Designing a minibinder for a zinc-ribbon protein

The target is a zinc-ribbon domain-containing protein from Oscillospiraceae.

Target sequence: MAMNNCPRCGKQIPDAVQACPGCGYVLEEYKVTVQGRHSSAATAVAALREVCGYTPDRAAQVLNAMPEVVYTTAALEEAVHMAQLLSDAGFDVALYGKEGQVCFQRDLKD

Starting binder: GIHTFVFRTKVPKSLLAELEKMQRFLFGYMEAAIKKGKPPKLEIREKVSKSGIEMDAEINLTEEEAEELLSTLRKIFPDLKIELEKQ

Computed backbone of the complex, before any changes:
């Protein structure tokens, strides 16, 4: 069973809990957003389908509604990896921390 | 006191993997600080272009902590030209 430390009090807790039993800190998920694209619409749709497993309709909806959250996870390493994959696929990305702060942002320049 | 510092580097794309290792180190640094109380605020911003990648890692530290972190980063990542700026 994977264990995390509470960001507030440091007590070891299982990954699956939503709140630290010791101090009550609510463990929110990390959120990865796509902020803009630097590829064609067709290429961006294919990338969202490959990376996020979306249907063509969902991928198109995301592209029309950016900035949009496309991935959530309790694990920072998974969020960082997803952000990097989406950046490699031609998106501007932002990763929001568990308290809503920006932790990582990568913008592509031409 | 606590100030805002920016750790800045500009690298060719051939060093992207090394830059990503530095990013993982910085996230680990932030997580270790969480165990000691309220974590320092860390924000990493990158701009990717034809010439390479420009990275700014903004973090709230004392001057002593910032110099110590700079020394550590330069030792671990000698191929990254890391500059420190106080905001």
């Amino acid at each position: 069973m994977a264990m995390n430390n509470c960001p507030r009090c440091g007590k070891q807790i299982p990954d699956a809990v939503q709140a630290c039993p010791g101090c009550g800190y609510v463990l929110e998920e990390y959120k990865v957003t796509v902020q803009g694209r630097h590829s064609s619409a067709a290429t961006a749709v294919a990338a969202l389908r490959e990376v996020c497993g979306y249907t063509p309709d969902r991928a198109a909806q995301v592209l029309n509604a950016m900035p949009e959250v496309v991935y959530t996870t309790a694990a920072l390493e998974e969020a960082v990896h997803m952000a990097q994959l989406l950046s490699d696929a031609g998106f501007d990305v932002a990763l929001y921390g568990k308290e809503g702060q920006v932790c990582f942002q990568r913008d592509l320049k031409d | 006191g606590i100030h805002t510092f920016v750790f800045r580097t500009k690298v060719p794309k051939s060093l992207l993997a090394e830059l990503e290792k530095m990013q993982r180190f910085l996230f680990g640094y932030m997580e270790a600080a969480i165990k000691k109380g309220k974590p320092p605020k860390l924000e990493i911003r990158e701009k990717v272009s034809k010439s390479g990648i420009e990275m700014d890692a903004e973090i709230n530290l004392t001057e002593e902590e910032a110099e110590e972190l700079l020394s550590t980063l330069r030792k671990i990542f000698p191929d990254l030209k890391i500059e420190l700026e106080k905001q």

All structures and binding effects here are predictions from modelled interfaces, not measurements.

Problem: The binder's Glu46, on its second strand, pairs its backbone with target Gln105 and Asp107, lies against Phe104 and forms a salt bridge with Arg106. On the binder's first helix, Glu31 grazes target Leu76 and Ile34 makes no lasting contact. Is predicted binding enhanced by E31D+I34P+E46P?

Solution: No, it is diminished, and the variant has no reliable placement on the target. Proline lacks the backbone NH that strand pairing needs and also disrupts helices, so either proline could be responsible. The starting design remains the incumbent, the best so far.

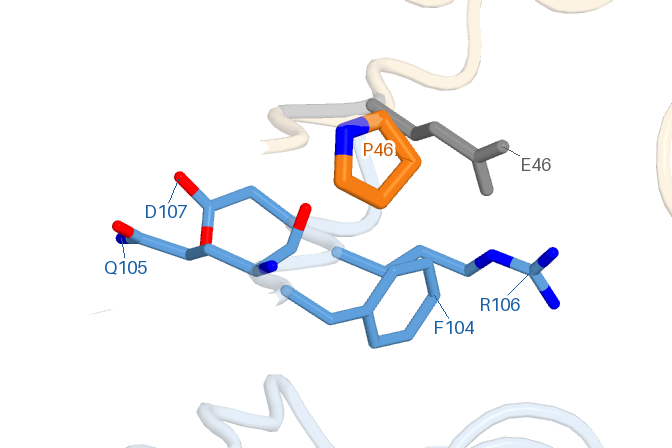
E46P overlaid on the earlier pose by target Phe104, Gln105, Arg106 and Asp107, with the old side chain gray, the new one orange and the target's residues blue. The close-ups each come from a single predicted structure, whose polar contacts are dashed; the text counts only contacts that most of the models share.

Problem: E46V changes only the binder glutamate that pairs with target Arg106. Which is predicted to bind more strongly, the variant or the incumbent?

Solution: The incumbent; the variant finds no dependable pose. Valine suits strands and keeps the backbone NH, so the loss probably comes from the side chain, which can no longer form the salt bridge.

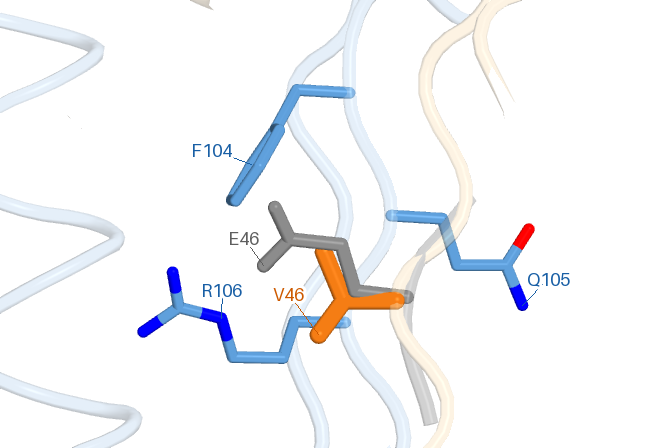
E46V overlaid on the earlier pose near target Phe104, Gln105 and Arg106.

Problem: The binder's helical Gln23 hydrogen-bonds to target Gln84, while its loop residue Gly37 makes no regular contact. Is Q23V+G37K a predicted stronger binder, a weaker one, or no change?

Solution: A weaker binder, with no clear docking position. Valine gives up the hydrogen bond and lysine may strain a turn that suits glycine, but their effects cannot be separated.

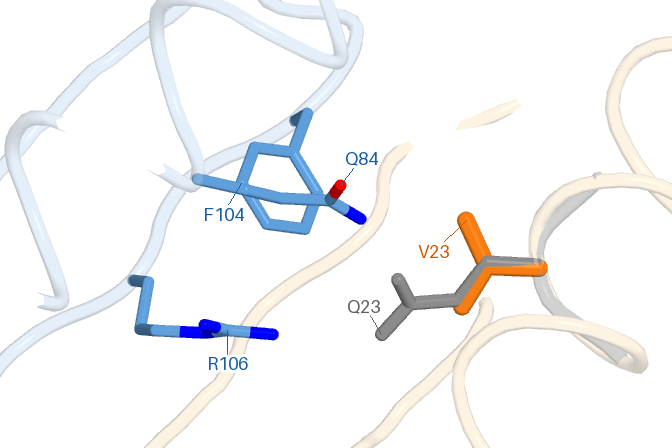
Q23V overlaid on the earlier pose near target Gln84, Phe104 and Arg106.

Problem: The binder's helical Glu20 brushes target Gln84 and Arg106, Lys35 has no stable partner, and Glu43 on the strand rests against target Val102. Is E20L+K35A+E43R expected to bind less or more avidly than the incumbent?

Solution: Less avidly, and its placement is uncertain. Removing one acid and reversing the charge of another may suit this surface poorly, though the contacts single out no cause.

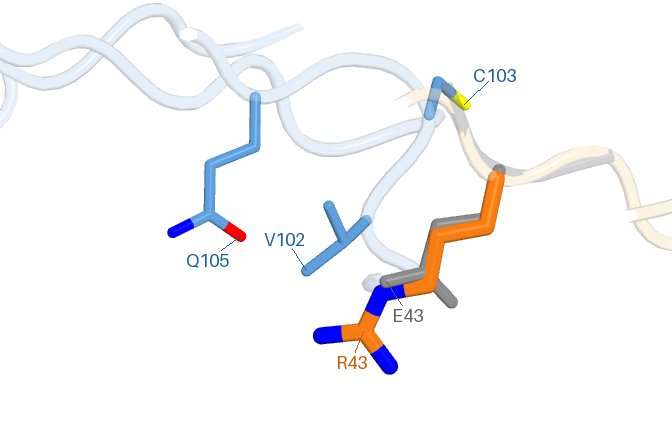
E43R overlaid on the earlier pose near target Val102, Cys103 and Gln105.

Problem: The binder's Ile44 makes backbone hydrogen bonds with target Cys103 and Gln105 and leans on Phe104. Is I44K bad news for predicted binding?

Solution: Yes, the variant fares worse and no trustworthy pose emerges. Lysine can make the same backbone bonds, which suggests that the branched, hydrophobic side chain matters, both against Phe104 and in steadying the strand.

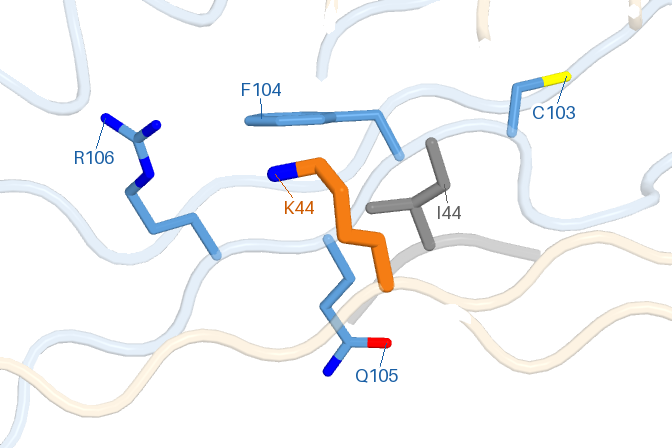
I44K beside target Cys103, Phe104, Gln105 and Arg106.

Problem: The binder's Lys50 sits in the loop after the pairing strand, with no persistent target contact. If we swap in K50I, does the modelled hold on the target change?

Solution: Yes, it loosens, and the pose becomes unreliable. The contacts do not explain this. An exposed loop may simply prefer a charged side chain to a greasy one.

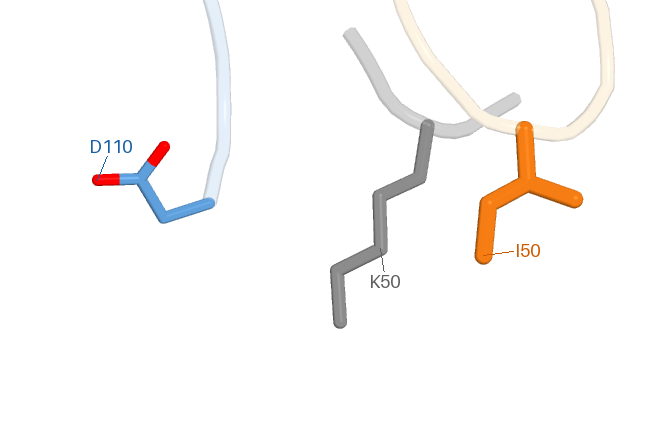
K50I near target Asp110.

Problem: The binder's Arg45 lies along target Gln105 and hydrogen-bonds to it, while Ile34 has no consistent contact. Is predicted binding enhanced by I34V+R45L?

Solution: No, it is diminished, with no convincing pose. Leucine cannot offer a side-chain hydrogen bond to Gln105, but the smaller valine could also loosen the binder's own packing.

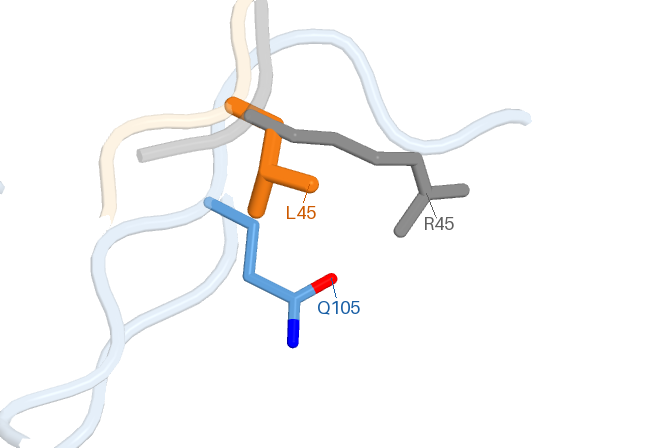
R45L beside target Gln105.

Problem: On the binder's helix, Gln23 bonds to target Gln84, and Phe27 rests on Leu76 and Val80. On its strand, Val48 touches target Arg106 and Leu108 and pairs its backbone with Asp107 and Lys109. How does Q23T+F27M+V48I rank against the incumbent in predicted binding?

Solution: The variant appears stronger and becomes the incumbent. Thr23 trades the hydrogen bond for contact with target Phe104. Met27 keeps Leu76 and Val80 and also reaches Leu95 and Cys103, while Ile48 keeps the valine's partners. Elsewhere, binder Arg24 now meets target Val80 and bonds to Gln84, and binder Glu20 comes close to the like-charged target Asp88. Better hydrophobic packing is a plausible reason for the gain, though no single substitution can be credited.

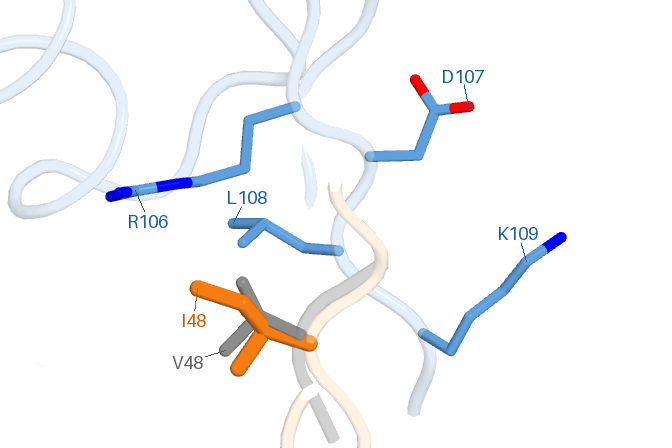
V48I beside target Arg106, Asp107, Leu108 and Lys109.

Problem: The binder's Phe5, on its first strand, makes no lasting target contact, while Ile48 sits against target Arg106 and Leu108. Is F5Y+I48V a predicted stronger binder, a weaker one, or no change?

Solution: A much weaker binder, without a reliable pose. Returning to valine may thin the packing on Leu108, but the starting design docks with valine there. The tyrosine's hydroxyl could equally be disturbing the binder's fold.

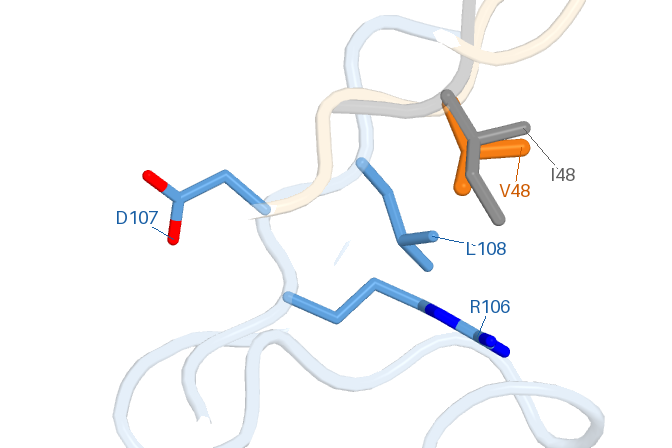
I48V beside target Arg106, Asp107 and Leu108.

Problem: On the binder's helix, Arg24 touches target Val80 and hydrogen-bonds to Gln84, and Gly28 grazes Leu76. Is R24Q+G28S expected to bind less or more avidly than the incumbent?

Solution: More avidly, so both substitutions are carried forward. Gln24 keeps Val80 but lacks the bond to Gln84, Ser28 still only skims Leu76, and binder Arg45 slips away from target Gln105. These contacts do not account for the gain. Replacing glycine may steady the helix, but that effect is not isolated.

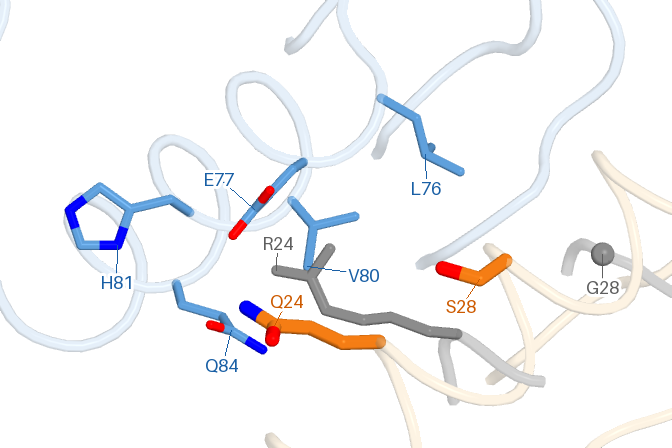
R24Q and G28S near target Leu76, Glu77, Val80, His81 and Gln84.

Problem: The binder's Met27 contacts target Leu76, Val80 and Cys103. Its Glu31 touches target Leu76 and hydrogen-bonds to Tyr30, and its loop residue Leu42 brushes target Val102 and Cys103. Is M27I+E31R+L42F bad news for predicted binding?

Solution: Yes, very bad news. Ile27 keeps Leu76 and Val80 but falls short of Cys103. Arg31 stays on Leu76 and exchanges the Tyr30 bond for a salt bridge with target Glu28, while Phe42 makes only the same glancing contacts as leucine. Any of the three could contribute.

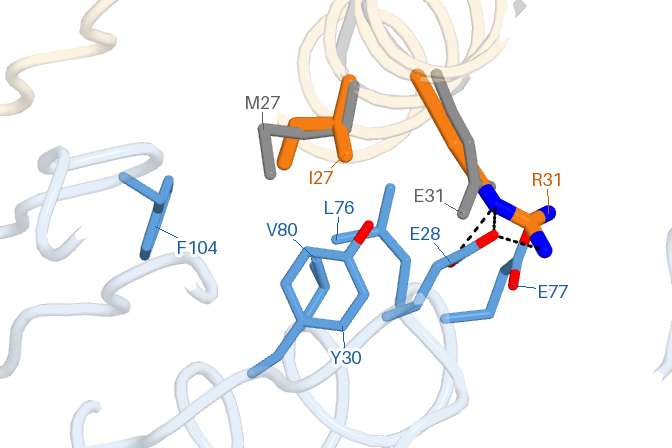
M27I and E31R near target Glu28, Tyr30, Leu76, Glu77, Val80 and Phe104, with the old binder overlaid on the new pose.

Problem: E31R+L42F leaves Met27 in place, changing only the binder glutamate bonded to target Tyr30 and the leucine near Val102 and Cys103. Does the modelled hold on the target differ from the incumbent's?

Solution: Yes, it is far poorer, so this pair does great harm even without M27I. Arg31 again reaches target Glu28 in place of Tyr30, and Phe42 gains nothing. The new salt bridge apparently cannot offset either the lost bond or the bulk of the ring.

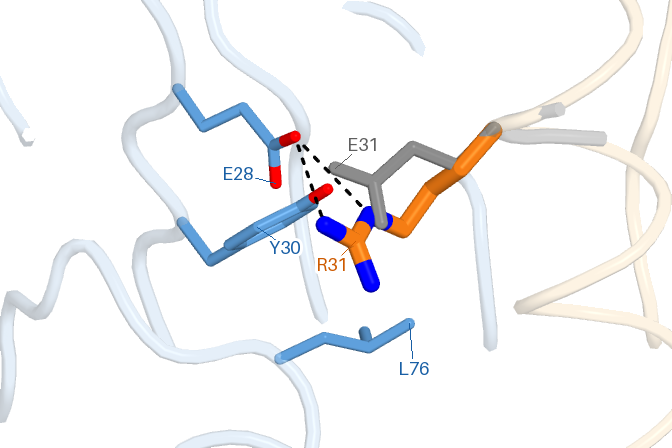
E31R near target Glu28, Tyr30 and Leu76, with the old binder overlaid on the new pose.

Problem: The binder's Leu42 lightly touches target Val102 and Cys103, and its Glu46 lies on Phe104 and forms the salt bridge with Arg106. Is predicted binding enhanced by L42V+E46R?

Solution: No, it is sharply diminished, and no dependable pose remains. Arginine would face target Arg106 with a like charge. That fits the earlier losses at position 46, although L42V may share the blame.

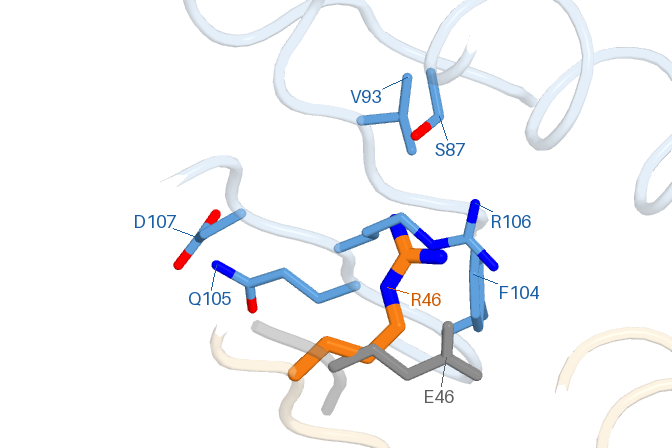
E46R overlaid on the earlier pose near target Phe104, Gln105, Arg106 and Asp107.

Problem: The binder's loop residue Lys41 has no regular target contact, and its Arg45 now only grazes target Gln105. Which is predicted to bind more strongly, K41H+R45F or the incumbent?

Solution: The incumbent, by a wide margin. His41 also stays clear of the target and Phe45 actually lies closer against Gln105, so the contacts leave the loss unexplained. Both hydrophobic replacements of Arg45 appear in weaker variants, hinting at a polar preference, but neither comes alone.

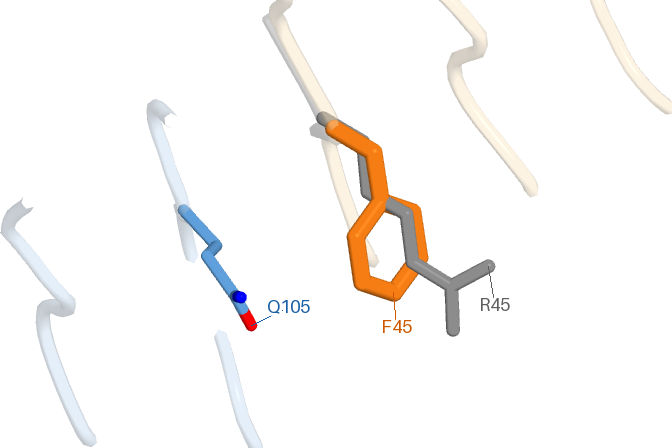
R45F beside target Gln105.

Problem: The binder's Ile44 and Ile48 both pair with the target's strand, the first resting on Phe104 and the second on Arg106 and Leu108. Is I44G+I48K a predicted stronger binder, a weaker one, or no change?

Solution: A far weaker binder, with no credible docking position. Glycine removes the side chain against Phe104 and makes the strand floppier, while lysine brings positive charge near Arg106. Both are likely liabilities.

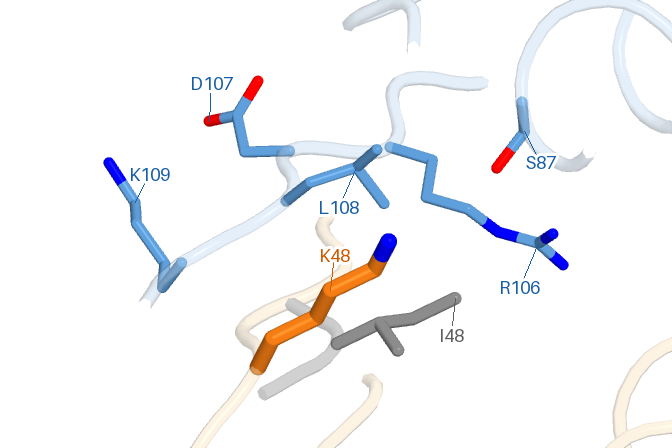
I48K overlaid on the earlier pose near target Arg106, Asp107, Leu108 and Lys109.

Problem: The binder's Glu20 touches target Gln84, with a hydrogen bond involving the backbone, and forms a salt bridge with Arg106. It also sits near target Asp88. Is E20N expected to bind less or more avidly than the incumbent?

Solution: Much more avidly, and it becomes the incumbent. Asn20 keeps the Gln84 contacts and hydrogen-bonds to Arg106. Binder Gln24 now meets target Glu77 and bonds to its backbone, and binder Arg45 settles back onto Gln105. Asparagine probably relieves the repulsion from Asp88 while keeping polar contacts that the leucine tried earlier could not supply.

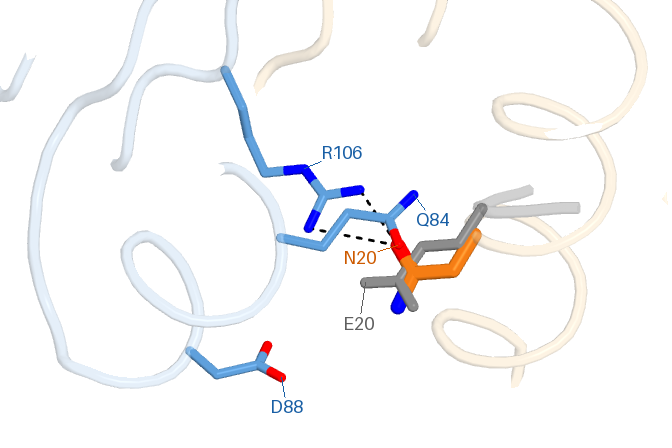
E20N beside target Gln84, Asp88 and Arg106.

The best design overall is therefore the starting binder with E20N+Q23T+R24Q+F27M+G28S+V48I. Its predicted binding is far better than the start's, and its interface is modelled with confidence.

Final binder: GIHTFVFRTKVPKSLLAELNKMTQFLMSYMEAAIKKGKPPKLEIREKISKSGIEMDAEINLTEEEAEELLSTLRKIFPDLKIELEKQ

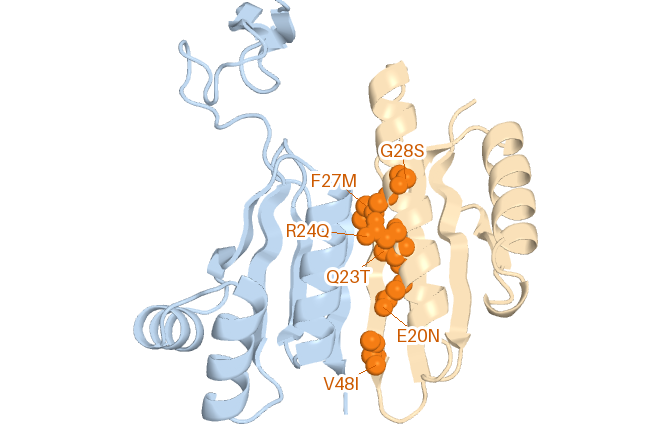
The final complex, with the target pale blue, the binder pale orange and the side chains that differ from the start as orange spheres.

The predictions favor a binder that lays a strand along target Cys103 to Lys109 and packs a helix beside it. On that strand, they favor branched hydrophobic side chains at position 44, against target Phe104, and at 48, against Leu108, with glutamate at 46 to meet Arg106. Arg45, alongside target Gln105, seems worth keeping.

On the helix, the clearest preference is a neutral, polar asparagine at position 20, between target Arg106 and Asp88. The favored helix also has a small threonine at 23 against target Phe104, glutamine at 24 against Glu77 and Val80, a flexible methionine at 27 spanning Leu76, Val80, Cys103 and Phe104, and glutamate at 31 by Leu76. These four are only ever changed alongside other positions, so their individual value is less certain.

The predictions argue against losing the acid at binder position 46, putting lysine at 44 or isoleucine at 50, and combining Arg31 with Phe42. Prolines in the helix or pairing strand also look risky, and an added contact or salt bridge is no guarantee of better predicted binding.